# Fitting a minibinder to an RNase H-like domain from Austropuccinia psidii

Target sequence: MKLERIQAYEKIRYALTNAPLLLIPDWKLPFRLYIDACGEGLGAALHQVKIVKDKPYEGPICFISRQIKPTEARYGASQMECLCLVWALEKLHYYLDGSVFEVITDCHAVKSLLNMKTPNRHMLRW

Starting binder, 89 residues: EDYFRIIPREKDENGNLVVIVEGDNPVMLALGYLAGSKIAKRMGAKLILKIPNVKDPEDRDKKLEEAYKFVDEIEEEEKKLEEERRRRR

The target is a reverse transcriptase RNase H-like domain-containing protein from Austropuccinia psidii MF-1. The binder's first strand pairs with the target strand running from Phe101 to Thr105, while its first helix lies against target Leu85, Val110 and Leu114. All structures and outcomes here are computational predictions, not measured results.

Each mutant is compared with the parent, the best design so far. Mutations are always in the binder.

## The loop after the first strand, and the helices

What does P8A do? Binder Pro8 rests on target Gly98, Ser99 and Val100.

Result: The mutant ranks far lower, with no reliable pose. Proline's rigid ring may hold this loop in a shape that fits the target.

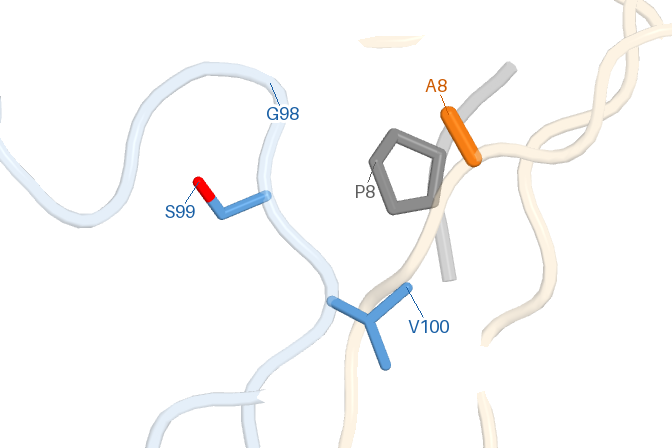
P8A on the parent's pose near target Gly98, Ser99 and Val100, with the old side chain gray, the new one orange and target residues blue. Only one of the repeated predictions is pictured each time, with dashes for its possible hydrogen bonds; the discussion ignores those that don't recur across predictions.

What about Y3Q, K38R, R42W and E77R together? Binder Tyr3 touches target Glu102 and Ile104, and Lys38 hydrogen-bonds to the backbone of target Trp126. Binder Arg42 forms a salt bridge with target Asp97, and Glu77 grazes target Leu124.

Result: Predicted affinity falls sharply, and the binder cannot be placed with confidence. Tryptophan cannot keep the salt bridge, but any of the four changes could contribute.

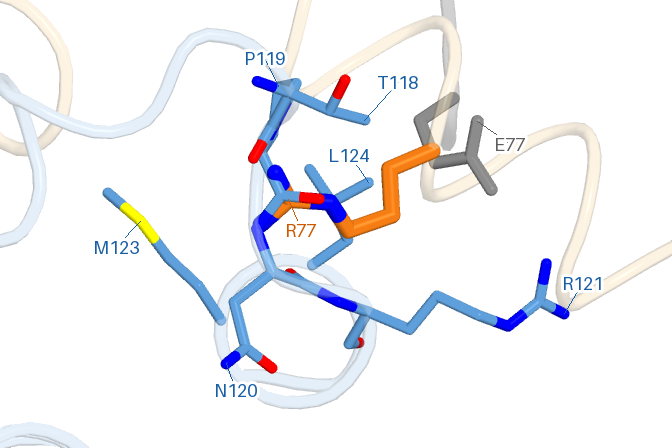
E77R on the parent's pose near target Arg121, Met123 and Leu124.

And E77R alone, changing just that light contact with target Leu124?

Result: It is predicted to bind worse, again without a dependable pose. Target Arg121 is nearby and may repel the new positive charge.

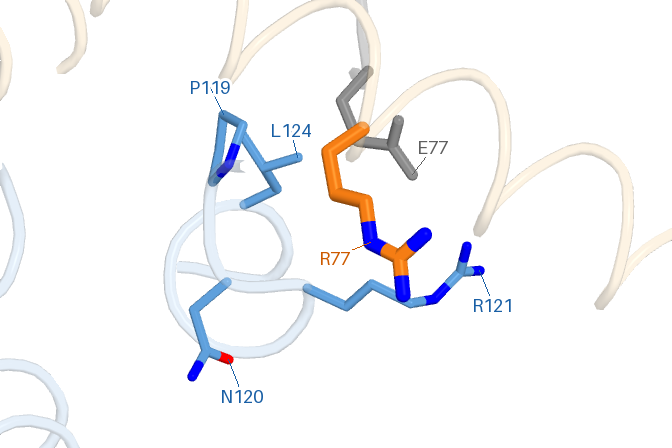
E77R on the parent's pose beside target Arg121 and Leu124.

## Around target Leu85 and the paired strands

How does L31M fare? Binder Leu31, in the first helix, sits against target Leu85 and Val110.

Result: The ranking hardly moves, so the parent stays. Methionine touches Leu85 but not Val110, and is apparently an adequate hydrophobic substitute.

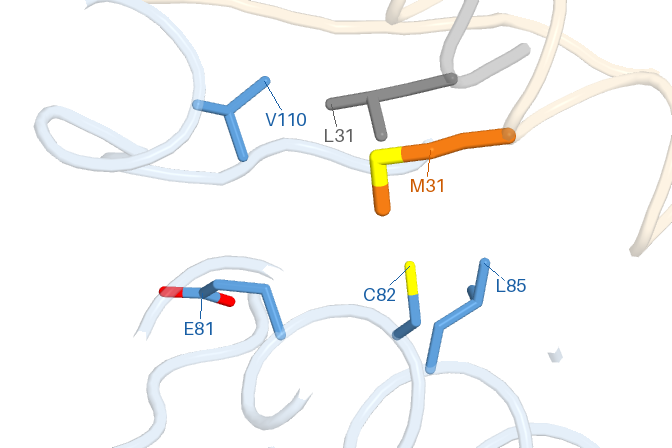
L31M with target Cys82, Leu85 and Val110.

What happens with F4Q? Binder Phe4 contacts target Leu85 and Val103, and its backbone hydrogen-bonds to Val103.

Result: The mutation is predicted to destabilize the complex severely, leaving no clear pose. Glutamine could make the same backbone bond, so the missing nonpolar ring is the likely cause.

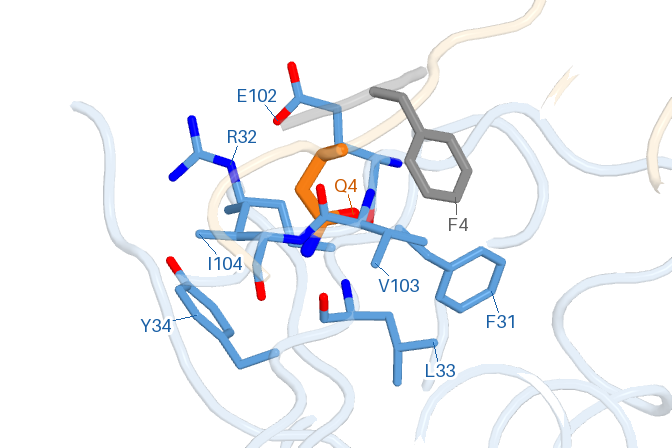
F4Q on the parent's pose near target Glu102, Val103 and Ile104.

What does E77D do? It shortens binder Glu77, which only brushes target Leu124.

Result: Predicted affinity is about the same, and the mutation is not kept. Aspartate gains a salt bridge with target Arg121. Either acid seems to suit this spot better than arginine does.

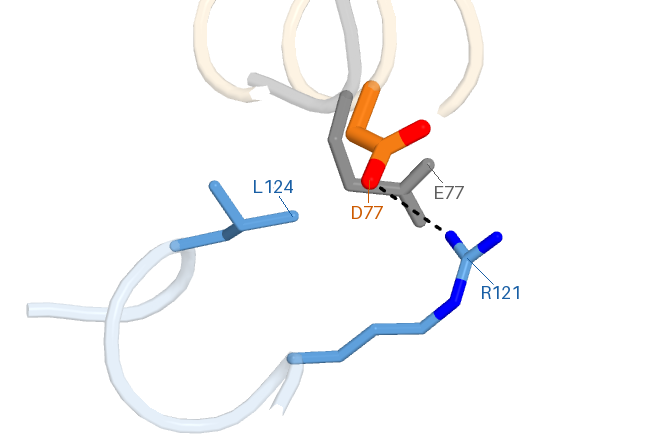
E77D with target Arg121 and Leu124.

How about L31R, at the binder leucine that meets target Leu85 and Val110?

Result: This mutant ranks much lower and has no trustworthy pose. Methionine was tolerated, so the trouble is probably the cost of burying a charge among nonpolar side chains.

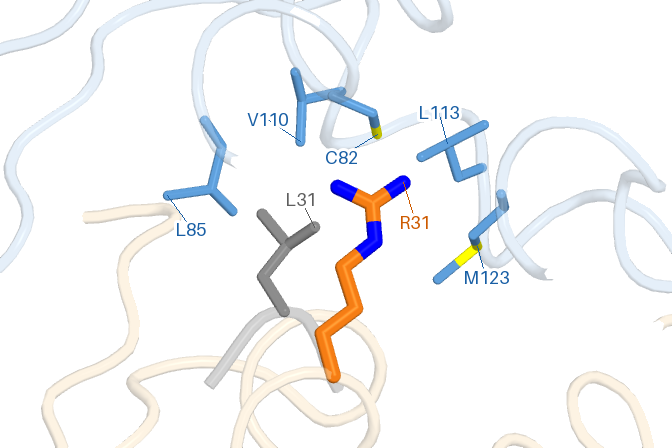
L31R on the parent's pose near target Cys82, Leu85 and Val110.

What comes of I6L? Binder Ile6 lies against target Phe101 and shares a backbone hydrogen bond with it.

Result: Predicted affinity falls. Leucine keeps both interactions, though binder Tyr3 loses touch with target Ile104. Isoleucine, branched close to the backbone, generally favors strands and may hold the pairing better.

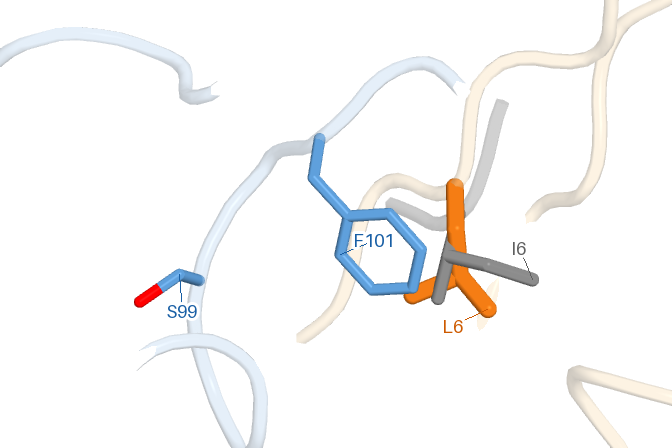
I6L with target Ser99 and Phe101.

## The two ends of the first strand

What is the effect of E1M? Binder Glu1 touches target Ile104 and Asp106, placing two negative charges close together.

Result: E1M is predicted to stabilize the complex, and the mutant becomes the parent. Methionine touches Ile104, Thr105 and Asp106. It probably helps by removing the repulsion and offering Ile104 a nonpolar partner.

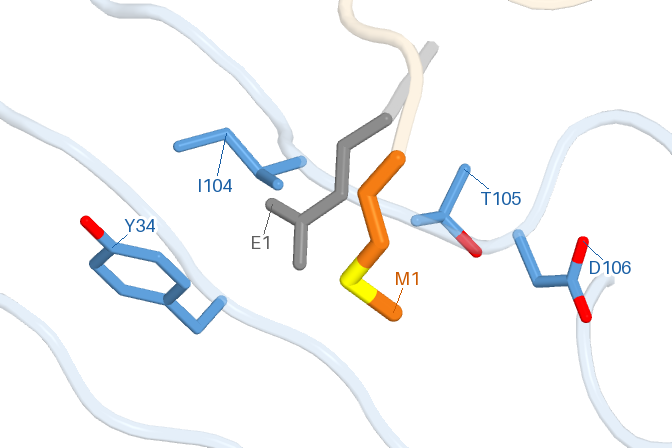
E1M with target Ile104, Thr105 and Asp106.

What if P8A, R9E, L31I and S37A are combined? Binder Pro8 covers target residues 98 to 100, and Arg9 hydrogen-bonds to the backbone of target Gly98. Binder Leu31 now only grazes target Cys82, Leu85 and Val110, while Ser37 has no consistent contact.

Result: The combination is predicted to bind far worse, with no convincing pose. P8A alone did as much to the previous parent, so the other three cannot be judged.

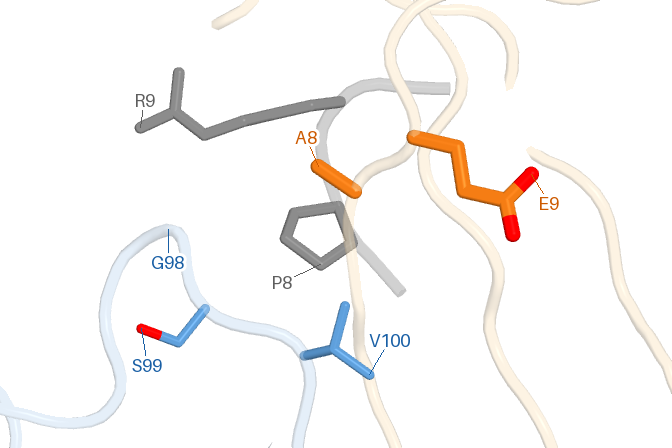
P8A and R9E on the parent's pose near target Gly98, Ser99 and Val100.

What does R9I do to a design in which binder Arg9 bonds to the backbone of target Gly98?

Result: It ranks lower. Isoleucine makes no lasting contact, and a salt bridge between binder Glu84 and target Arg121 also disappears. A side chain that can donate a hydrogen bond seems useful here.

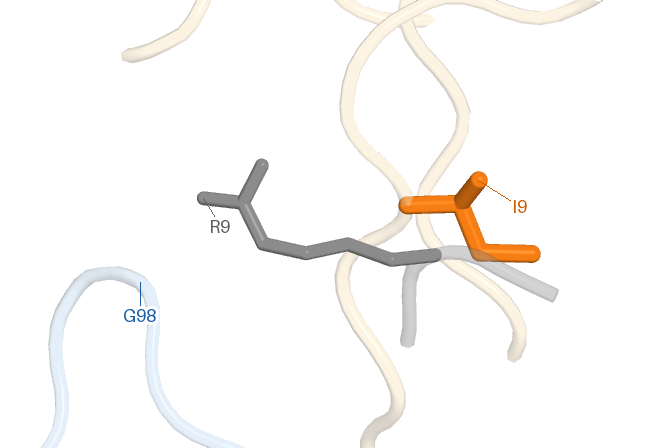
R9I with target Gly98.

## The second helix and its surroundings

How does L81V compare? Binder Leu81 leans on target Arg121 and Leu124.

Result: The ranking is essentially unchanged, and the parent stays. The smaller valine only skims Leu124, and binder Glu84 loses its salt bridge to Arg121. These contacts appear to count for little.

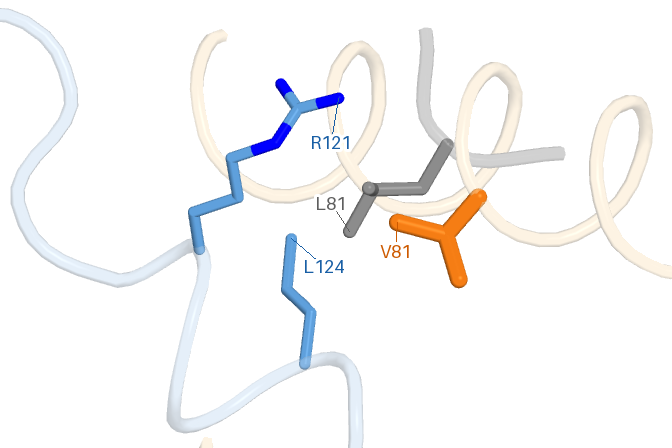
L81V with target Arg121 and Leu124.

What about E66L? Binder Glu66 has no regular partner on the target.

Result: Predicted affinity rises, and this mutant is the new parent. Leucine meets target Met123, and the pose shifts. Binder Val27 and Phe70 reach target Trp126, while binder Leu81 moves from target Arg121 to Tyr75. Binder Val27 lets go of target Leu114, and binder Glu77 of target Leu124. Swapping a charge for a nonpolar side chain plausibly lets a hydrophobic cluster form around Met123 and Trp126.

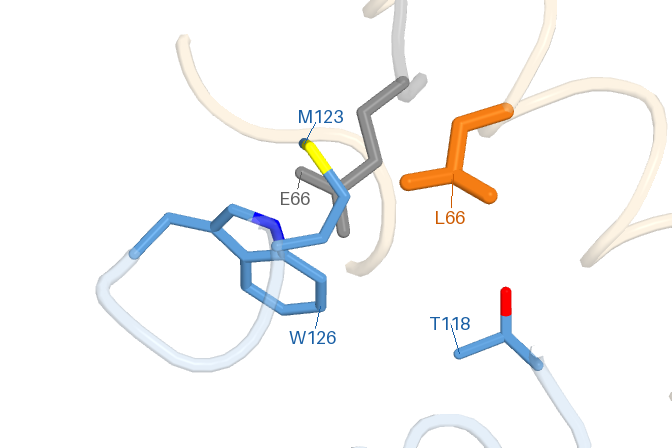
E66L with target Thr118, Met123 and Trp126.

How do Y3R, E73I, L81V and R85E fare together? Binder Tyr3 touches target Glu102 and Ile104, and Glu73 touches target Leu114. Binder Leu81 meets target Tyr75 and Gln79, and Arg85 brushes that same tyrosine.

Result: The mutant is predicted to bind better, and all four mutations carry forward. Binder Arg3 keeps the Ile104 contact and takes over the Glu102 salt bridge from binder Arg5, despite lying near target Arg32. Binder Ile73 touches target Leu114 and Lys117, Val81 keeps the leucine's partners, and Glu85 settles against Tyr75. Elsewhere, binder Val27 regains target Leu114. The salt bridge and the nonpolar packing are both plausible contributors, but no single mutation can be credited.

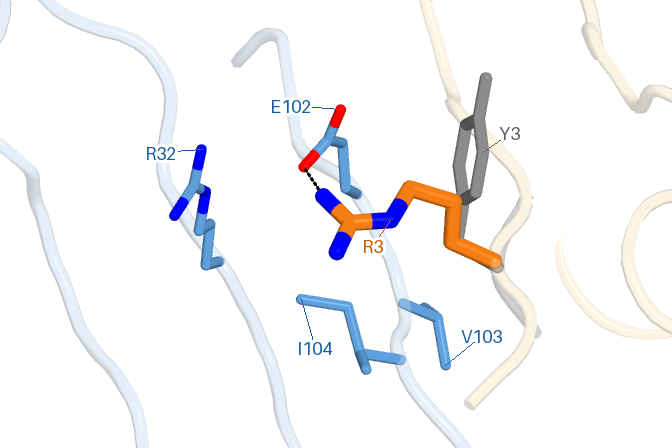
Y3R with target Arg32, Glu102, Val103 and Ile104.

## Aromatic contacts and the loop by target Gly98

What happens with F4Y, F70L, E77M and R88W? Binder Phe4 lies against target Leu85 and Val103, and Phe70 against target Leu114 and Trp126. Binder Glu77 now touches target Leu113 and forms a salt bridge with target Lys117. Binder Arg88 sits against the like-charged target Arg74.

Result: The set is predicted to destabilize the complex greatly, and no firm pose emerges. A buried hydroxyl at position 4 or the lost salt bridge could be responsible, but the effects cannot be separated.

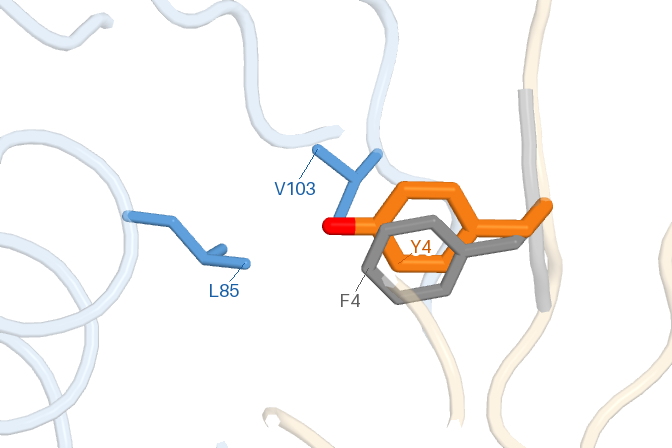
F4Y on the parent's pose near target Leu85 and Val103.

What does P8L do in place of the binder proline on target Gly98, Ser99 and Val100?

Result: The mutant ranks lower. Leucine makes a backbone hydrogen bond with Ser99 and reaches target Phe101, but binder Ile39 loses Phe101. Binder Leu31 and Glu77 also lose target Cys107 and Leu113, respectively. With a smaller and a larger replacement both faring worse, proline's shape probably matters.

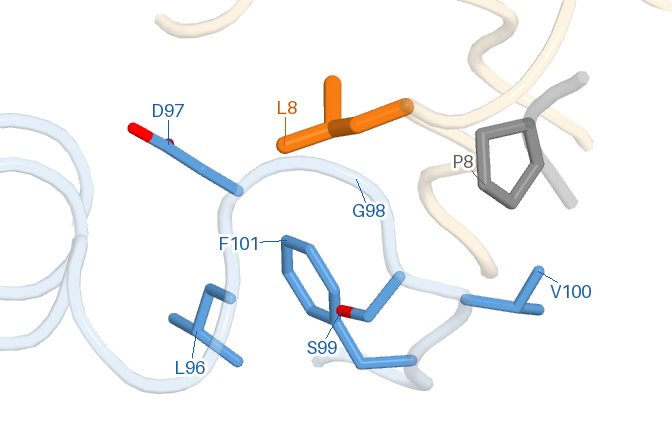
P8L with target residues Leu96 through Phe101.

How does F70Y fare? Binder Phe70 contacts target Leu114 and Trp126.

Result: Predicted affinity holds about level, and the mutation is not kept. Tyrosine retains Leu114 but not Trp126, and binder Leu66 loses target Met123. Binder Met1 and Arg9 gain contacts with target Asp106 and Gly98, which may compensate.

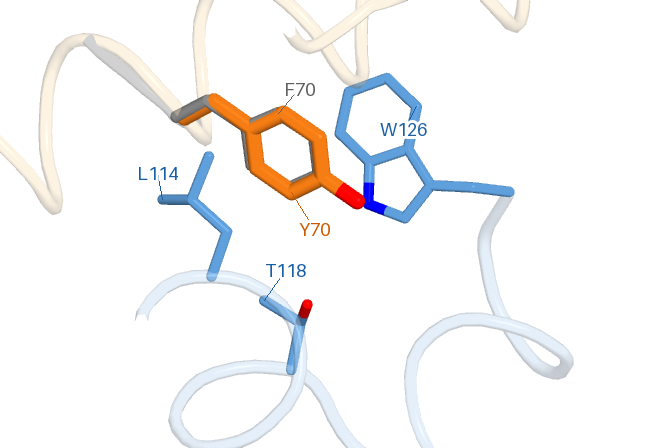
F70Y with target Leu114, Thr118 and Trp126.

## The whole interface

The best design carries E1M, Y3R, E66L, E73I, L81V and R85E. It ranks far higher than the starting binder, and its interface is predicted with confidence.

Final binder: MDRFRIIPREKDENGNLVVIVEGDNPVMLALGYLAGSKIAKRMGAKLILKIPNVKDPEDRDKKLELAYKFVDIIEEEEKKVEEEERRRR

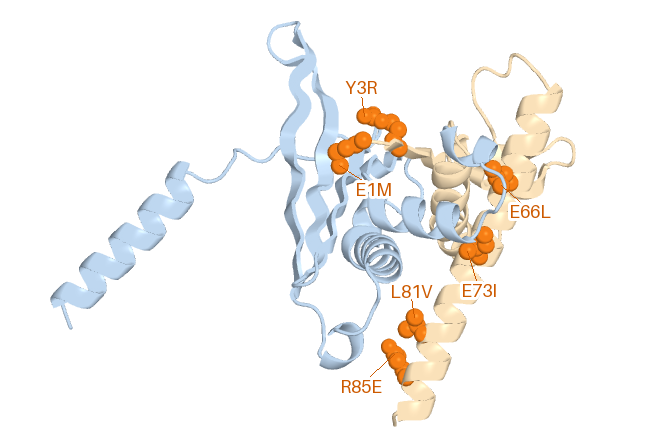
The final complex, with the target pale blue, the binder pale orange and side chains that differ from the start as orange spheres.

The predictions favor a binder strand paired with target Phe101 to Thr105. It does best with phenylalanine at position 4 against target Leu85 and Val103, and isoleucine at 6 against Phe101. Proline at 8 and a hydrogen-bond donor such as arginine at 9 suit the loop around target Gly98.

On the helices, the models favor nonpolar side chains: leucine or methionine at binder position 31 by target Leu85, and leucine at 66 by target Met123 and Trp126. Either phenylalanine or tyrosine serves at 70, against target Leu114. Binder Arg3, Arg42 and Glu77 meet opposite charges at target Glu102, Asp97 and Lys117, though those salt bridges were not tested individually.

The predictions argue against a polar side chain at binder position 4, arginine at 31 or 77, and replacing Pro8. Beside target Asp106, they prefer a neutral methionine to an acid at position 1.